# Designing a minibinder against a HicB family protein

The target is a predicted nuclease of the RNase H fold, HicB family, from Lachnospiraceae: MSNKIAYPVVLTPDECGYLVYVPAFNIDTSGENMADAMEMARDAIGIIGIEYQDQGIELPSVDSGKIVTEKDDIVTYVDIDFDTYRLKCDNKKVRKNVTIPYYLNVKAEKLGLNFSRILEEALLAKVGY

The starting binder has 82 residues: ERKERQKAFKKIKKELEEVVKEGKGKDKEEIEEKILQILLSNKEISVQQALYLLLRIYFKYPDFRDFDYKEIFEKFLEKKNQ

Backbone model:
């Protein structure tokens, strides 16, 4: 079962993007556009939230009371599943067996490429990190 | 007020991002000292905001996965109280 929690987020339009405020955590961040701003908010909540959990600090209530806004502010909500977010931050490594064309292996080894690092970068791009 | 604080914070975040990007291949201790001085440059930066920025460097920049954000954070706390 999903353990998603939704927190309020205040977006304030700025010259080339949005200023982001998360009242429950009293955290600021920013984004280049609306989608980036919401992702940055989710990341800020996740980063601080898992640190709170690791320290035994209770996560903030989703009820932030009266949210102070200014003209053109947008109040929205971002959800987060802290268990899933913790997996994104986990440095645990897994072994996988793969097969690649012989000619590619020869060229890659001559260049001294790190196969694990290249695979990680490609996977990150595909899963949306 | 909030908007002015947020703009100051956005500037600090951008400065840190530039230092991290330009610091690839440079002396680790020099880059860590620059990060600390940027965090200290604005007295309005809260302890929680400084922690967020340090954790962001640690988690979002692959070249900084050995970054000792806890040591820098402890230095920030020590100097902020002086």
């Amino acid at each position: 079962m999903s353990n998603k929690i939704a927190y309020p987020v205040v977006l304030t339009p700025d010259e080339c993007g949005y200023l982001v405020y998360v009242p429950a955590f009293n955290i600021d961040t920013s984004g280049e556009n609306m989608a980036d701003a919401m992702e940055m908010a989710r990341d800020a909540i996740g980063i601080i939230g898992i640190e709170y959990q690791d320290q035994g600090i209770e996560l903030p209530s989703v009820d932030s009371g009266k949210i102070v806004t200014e003209k053109d502010d947008i109040v929205t909500y971002v959800d987060i599943d802290f268990d899933t977010y913790r997996l994104k931050c986990d440095n645990k490594k897994v072994r996988k067996n793969v097969t690649i064309p012989y000619y590619l292996n020869v060229k890659a080894e001559k260049l001294g490429l790190n196969f694990s690092r290249i695979l990680e970068e490609a996977l990150l791009a595909k899963v949306g990190y | 007020e909030r908007k002015e604080r947020q703009k100051a914070f956005k500037k600090i975040k951008k400065e840190l991002e530039e230092v991290v990007k330009e610091g690839k291949g440079k002396d680790k201790e020099e880059i860590e000292e620059k990060i600390l001085q940027i965090l200290l440059s604005n007295k309005e930066i809260s302890v929680q905001q400084a922690l967020y920025l340090l954790l962001r460097i640690y988690f979002k920049y692959p070249d900084f996965r050995d970054f000792d954000y806890k040591e820098i954070f402890e230095k920030f706390l020590e100097k902020k109280n002086q």

The target's site combines strands, including L19 to Y21 and N26 to S30, with a helical surface bearing M40, A44, I47, I48 and E51. The binder meets it mainly through helices 1 and 3.

All structures and binding outcomes here are computed rather than measured, so they may be mistaken. Each trial changes binder residues in the parent sequence, meaning the best design so far, and is compared with it.

## 1. F9V + R56Y

Q: F9 in helix 1 rests against target D28 and T29, and R56 in helix 3 against target M40. What do valine and tyrosine do?

A: Predicted binding is stronger, and both changes are kept. V9 retains target D28, Y56 retains target M40, and binder K13 and Q49 gain hydrogen bonds to the target's backbone. The helices may sit better, though neither change is tested alone.

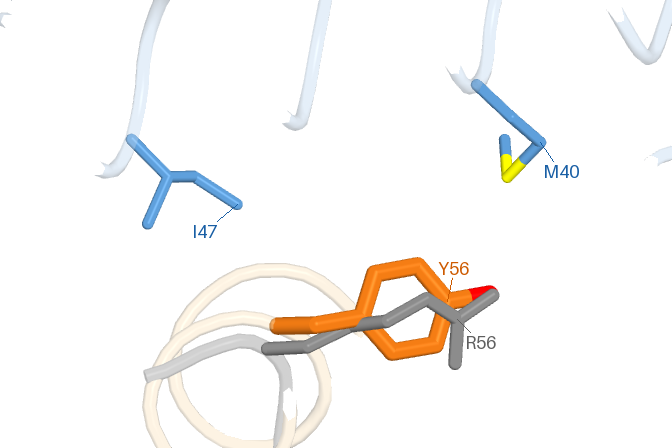
R56Y, with the old side chain gray, the new one orange, and target M40 and I47 blue. In every panel, a dashed line is a polar contact in that particular model; the discussion ignores those that don't recur across predictions.

## 2. Q48N + F59Y

Q: In helix 3, Q48 hydrogen-bonds to target Y52 and the target F25 backbone, while F59 touches target I47 and C89. Do close chemical relatives matter here?

A: The variant scores level with the parent sequence, which stays. N48 keeps both hydrogen bonds and Y59 the same packing, probably preserving the essentials.

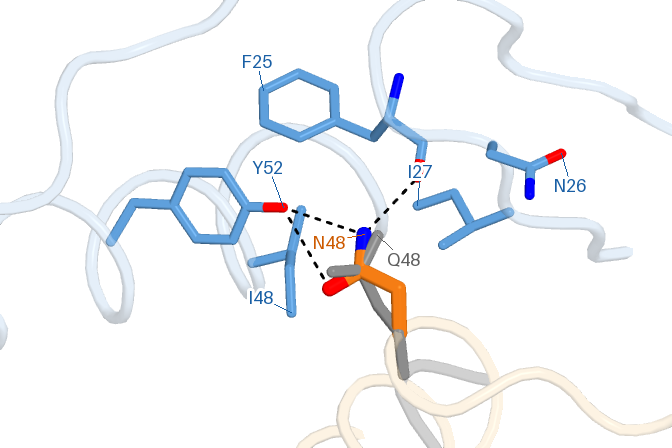
Q48N beside target F25, I27 and Y52.

## 3. R2F + P62K

Q: R2 in helix 1 touches target Y21 and bonds to the target V68 backbone; loop residue P62 has no stable contact. What follows from replacing both?

A: Predicted affinity is essentially unchanged, and neither change is kept. Neither new residue engages the target, suggesting that the arginine's contacts are dispensable.

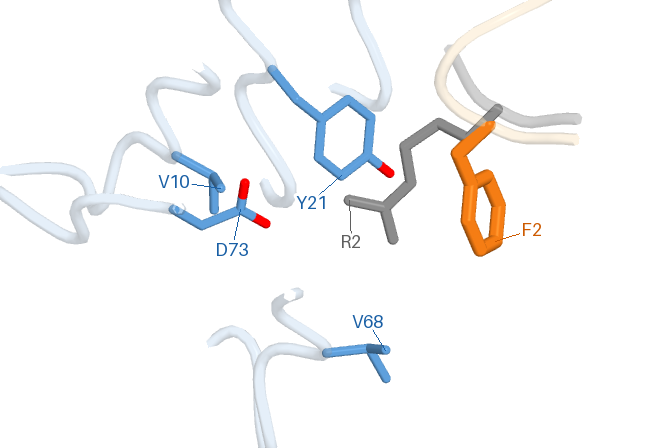
R2F near target Y21, V68 and D73.

## 4. K7F + Q49K

Q: K7 in helix 1 lies against target L19, and Q49 in helix 3 bonds to the target D28 backbone. How do phenylalanine and lysine fare?

A: Predicted affinity falls sharply. F7 still touches target L19. K49 forms a salt bridge with target D28, but its backbone partner becomes target N26. The charge pair may be a poor substitute for the original bond.

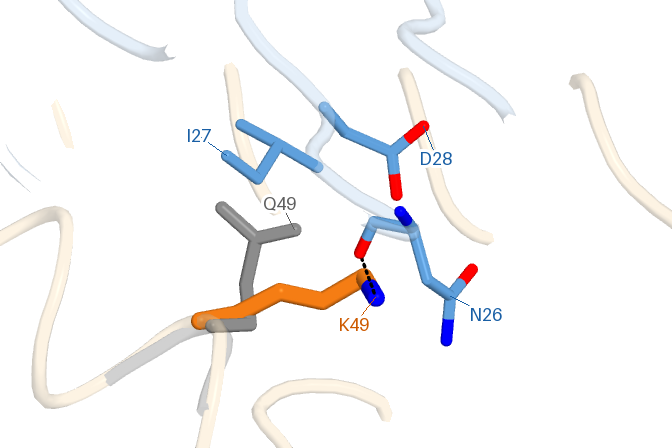
Q49K beside target N26, I27 and D28.

## 5. K3M + Q48G

Q: K3 in helix 1 touches target T12, and Q48 contacts target F25, I27 and Y52. What happens with methionine and glycine?

A: The model finds binding about equally likely, so the parent sequence stands. Both new residues only graze the target, implying that neither original side chain is essential.

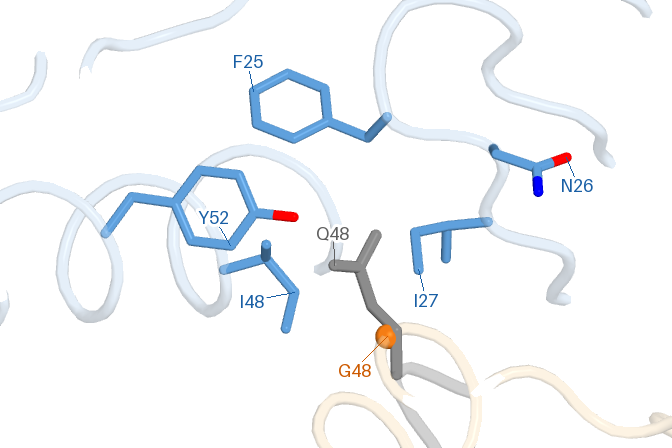
Q48G near target F25, I27 and Y52.

## 6. K3E + K10G + Y69A

Q: K3 touches target T12. K10, also in helix 1, pairs with target D14 and touches target L19 and S30, while Y69 in helix 4 brushes target E51. What if all three change?

A: The variant underperforms in silico. G10 and A69 lose contact, and E3 sits near the negative target E70. Charge repulsion, the lost salt bridge and glycine's tendency to loosen helices could each contribute.

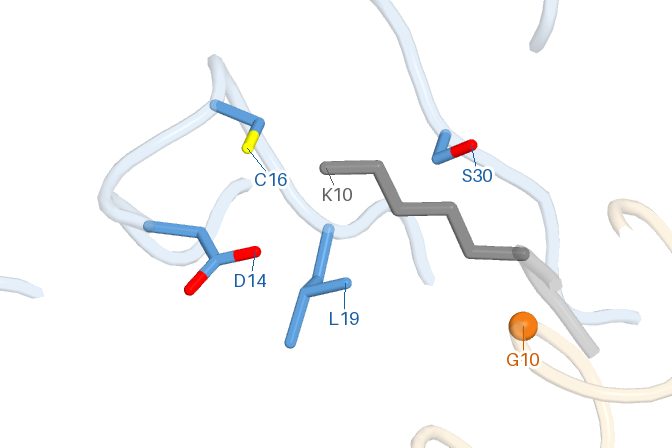
K10G near target D14, L19 and S30.

## 7. R2I + F59M

Q: R2 contacts target Y21 and V68, and F59 meets target I47 and C89. How do nonaromatic hydrophobic residues compare?

A: Predicted binding holds steady, and the parent sequence remains. I2 has no lasting contact, while M59 reaches target I47, Y85 and C89. Position 59 seems able to pack without a ring.

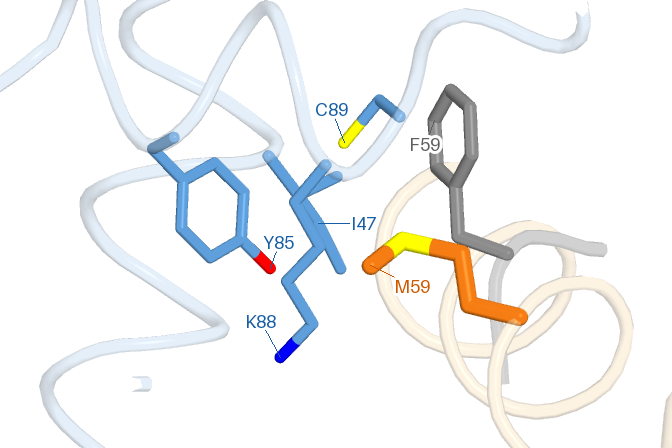
F59M beside target I47, Y85 and C89.

## 8. Q48S + F59Y + Y69L

Q: Q48 bonds to target F25 and Y52, F59 touches target I47 and C89, and Y69 skims target E51. What does this trio of changes do?

A: It scores about the same and is not adopted. S48 makes only glancing contacts, Y59 preserves the packing, and L69 has no stable partner. Position 48 again appears tolerant.

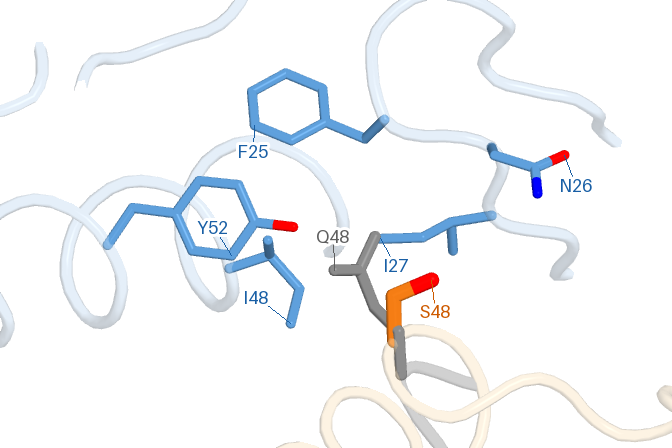
Q48S near target F25, N26 and Y52.

## 9. K13Q + Y52Q

Q: K13 in helix 1 bonds to the target S30 backbone. Binder Y52 in helix 3 bonds to target T29 and nestles among target I27, A44, I47 and I48. What do two glutamines bring?

A: Predicted binding is far weaker. Q13 only brushes target S30, and Q52 retains just target I27. A flexible polar side chain probably covers this hydrophobic patch poorly, although K13Q may share the blame.

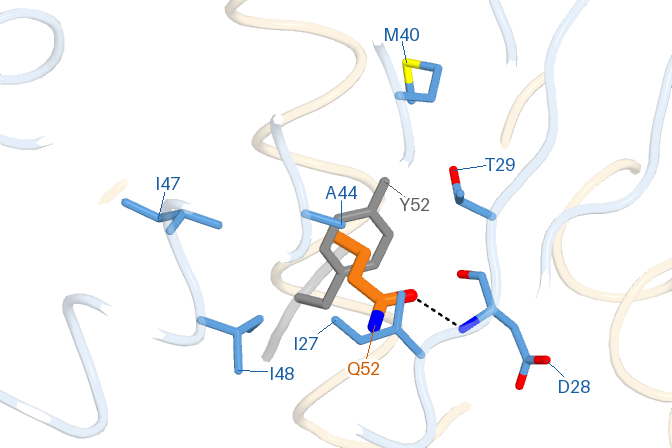
Y52Q among target I27, T29, A44, I47 and I48.

## 10. R2K + Y52A

Q: R2 meets target Y21 and V68, while binder Y52 spans target T29 and the hydrophobic patch. How do lysine and alanine perform?

A: The design scores below the parent sequence. K2 bonds to target T12 and pairs with target D73, but A52 scarcely reaches target I27 and I48. Since position 2 tolerates other replacements, the missing ring is the likelier cause.

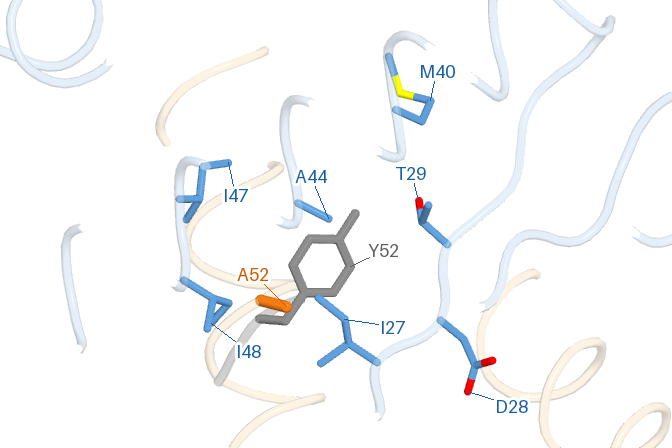
Y52A among target I27, T29, A44 and I48.

## 11. Q49S + F59Y

Q: Q49 leans on target D28 and bonds to its backbone; F59 touches target I47 and C89. What comes of a hydroxyl at each position?

A: Predicted affinity rises, and both changes enter the parent sequence. S49 keeps the backbone bond, Y59 keeps the packing, and binder S46 and Q48 gain hydrogen bonds to target N26. Serine may fit the strand better, a reading suggested by F59Y's neutral earlier combinations but not tested alone.

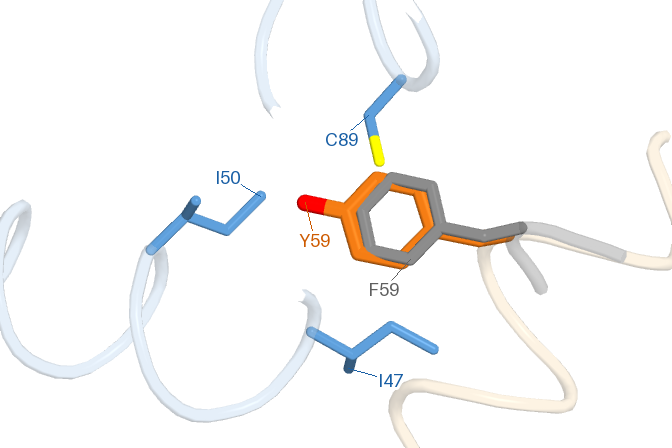
F59Y beside target I47, I50 and C89.

## 12. K7R + L51R

Q: K7 touches target L19, and L51 in helix 3 rests on target I48. What if both become arginine?

A: By the model, binding is less likely. Both contacts persist and R7 adds a salt bridge to target D14, but binder Q48 loses target N26. Placing R51's charge against a hydrophobic isoleucine may be costly.

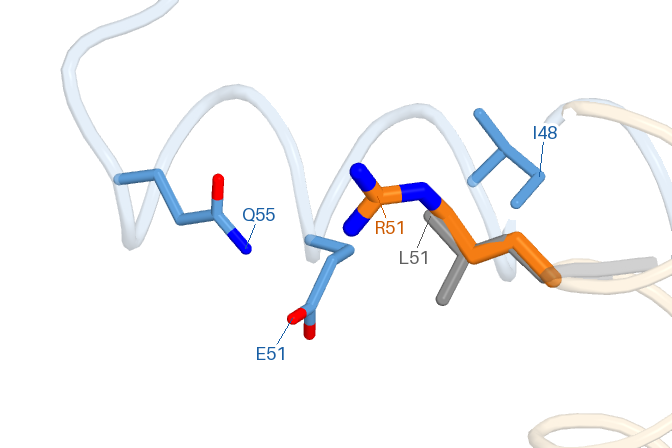
L51R near target I48, E51 and Q55.

## 13. S46E + L51R + Y52F

Q: Loop residue S46 bonds to the target N26 backbone, L51 touches target I48, and binder Y52 bonds to target T29. How does changing all three turn out?

A: Predicted binding weakens. R51 pairs with target E51 and F52 packs broadly, but the hydrogen bonds from positions 46 and 52 disappear. Those losses, or the charge at 51, may outweigh the gains.

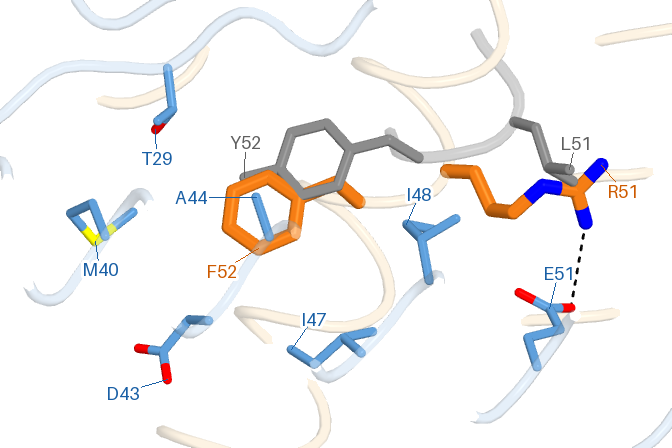
Y52F + L51R among target T29, A44, I48 and E51.

## 14. K10H + S49K + Y69W

Q: K10 contacts target D14 and S30, S49 bonds to the target D28 backbone, and Y69 now bonds to target E51. What effect do these replacements have?

A: The variant scores far below the parent sequence. H10 bonds to target S30 but lacks the salt bridge, and W69 keeps only packing. K49 pairs with target D28 while losing its backbone bond. The echo of trial 4 suggests that lysine suits position 49 poorly.

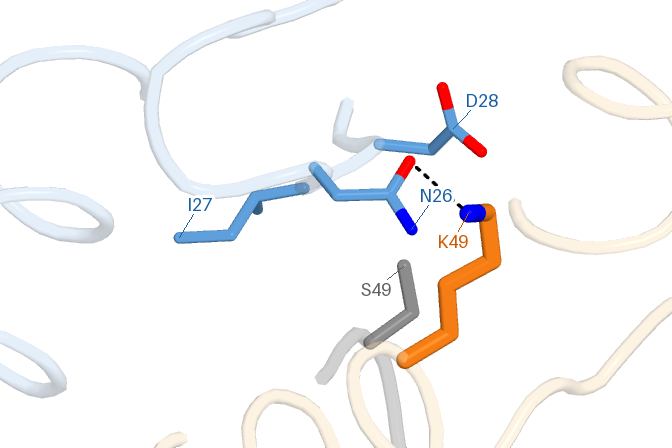
S49K beside target N26, I27 and D28.

## 15. Q6H + K7R

Q: Q6 in helix 1 bonds to the target V20 backbone and touches target L19 and D28; K7 also touches target L19. How do histidine and arginine compare?

A: Predicted affinity falls. H6 keeps the bond and adds packing against target V20 and Y21, while R7 loses contact. The rigid ring might disturb its neighbor, but the contacts offer no clear explanation.

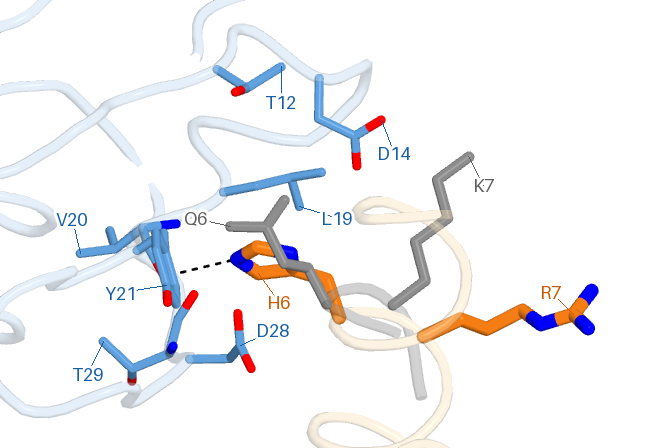
Q6H + K7R near target L19, V20, Y21 and D28.

## 16. K7R + R65E + D66E

Q: K7 touches target L19. In a binder loop, R65 bonds to target N91 and D66 has no regular partner. What do arginine and two glutamates do?

A: This design outperforms the parent sequence in silico and replaces it. R7 keeps target L19 and pairs with target D14, E65 pairs with target R95, and E66 remains free. Better charge matching is a plausible reason, though no single change can be credited.

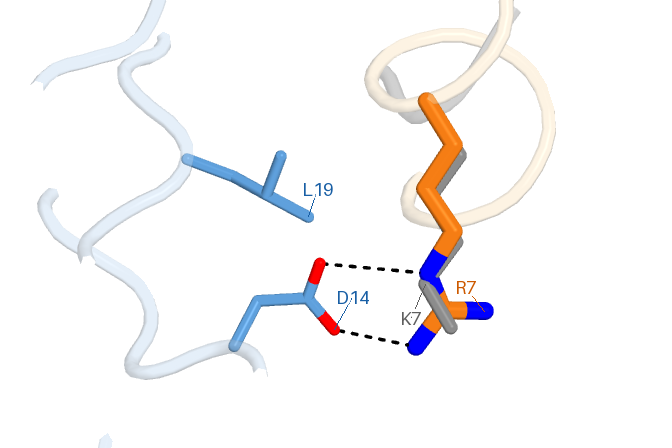
K7R beside target D14 and L19.

## What the predictions favor

The best design carries K7R + F9V + Q49S + R56Y + F59Y + R65E + D66E. It scores far above the start, with a confidently predicted interface: ERKERQRAVKKIKKELEEVVKEGKGKDKEEIEEKILQILLSNKEISVQSALYLLLYIYYKYPDFEEFDYKEIFEKFLEKKNQ

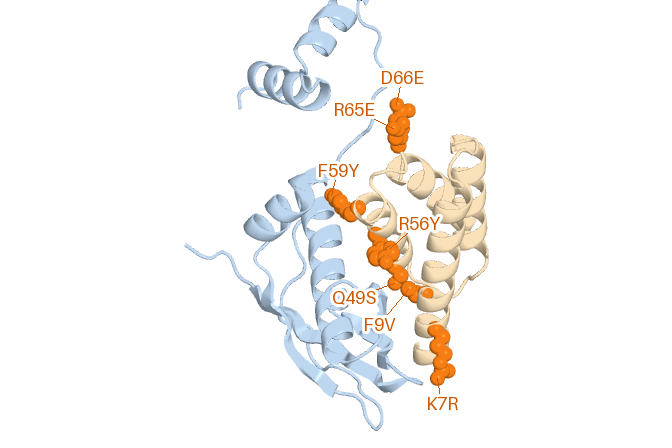
The final complex, with the target pale blue, the binder pale orange and changed side chains as orange spheres.

The predictions favor a hydrophobic face on binder helix 3, where L51, Y52, L55 and Y59 cover the patch around target I47 and I48. Tyrosine at 52 appears central, combining packing with a hydrogen bond to target T29, whereas 59 also accepts phenylalanine or methionine.

Along the target's strands, they favor neutral polar side chains that bond to backbone: binder Q6, S46 and S49. At the edges, they favor basic residues at binder 7 and 10 near target D14, and an acid at 65 facing target R95. Binder positions 2 and 48 seem tolerant.

Judging from combined changes, the binder should avoid lysine at 49, arginine at 51, loss of the ring at 52, and possibly histidine at 6, glutamate at 3 or glycine at 10. A new salt bridge does not ensure stronger predicted binding, especially when hydrogen bonds are lost with it.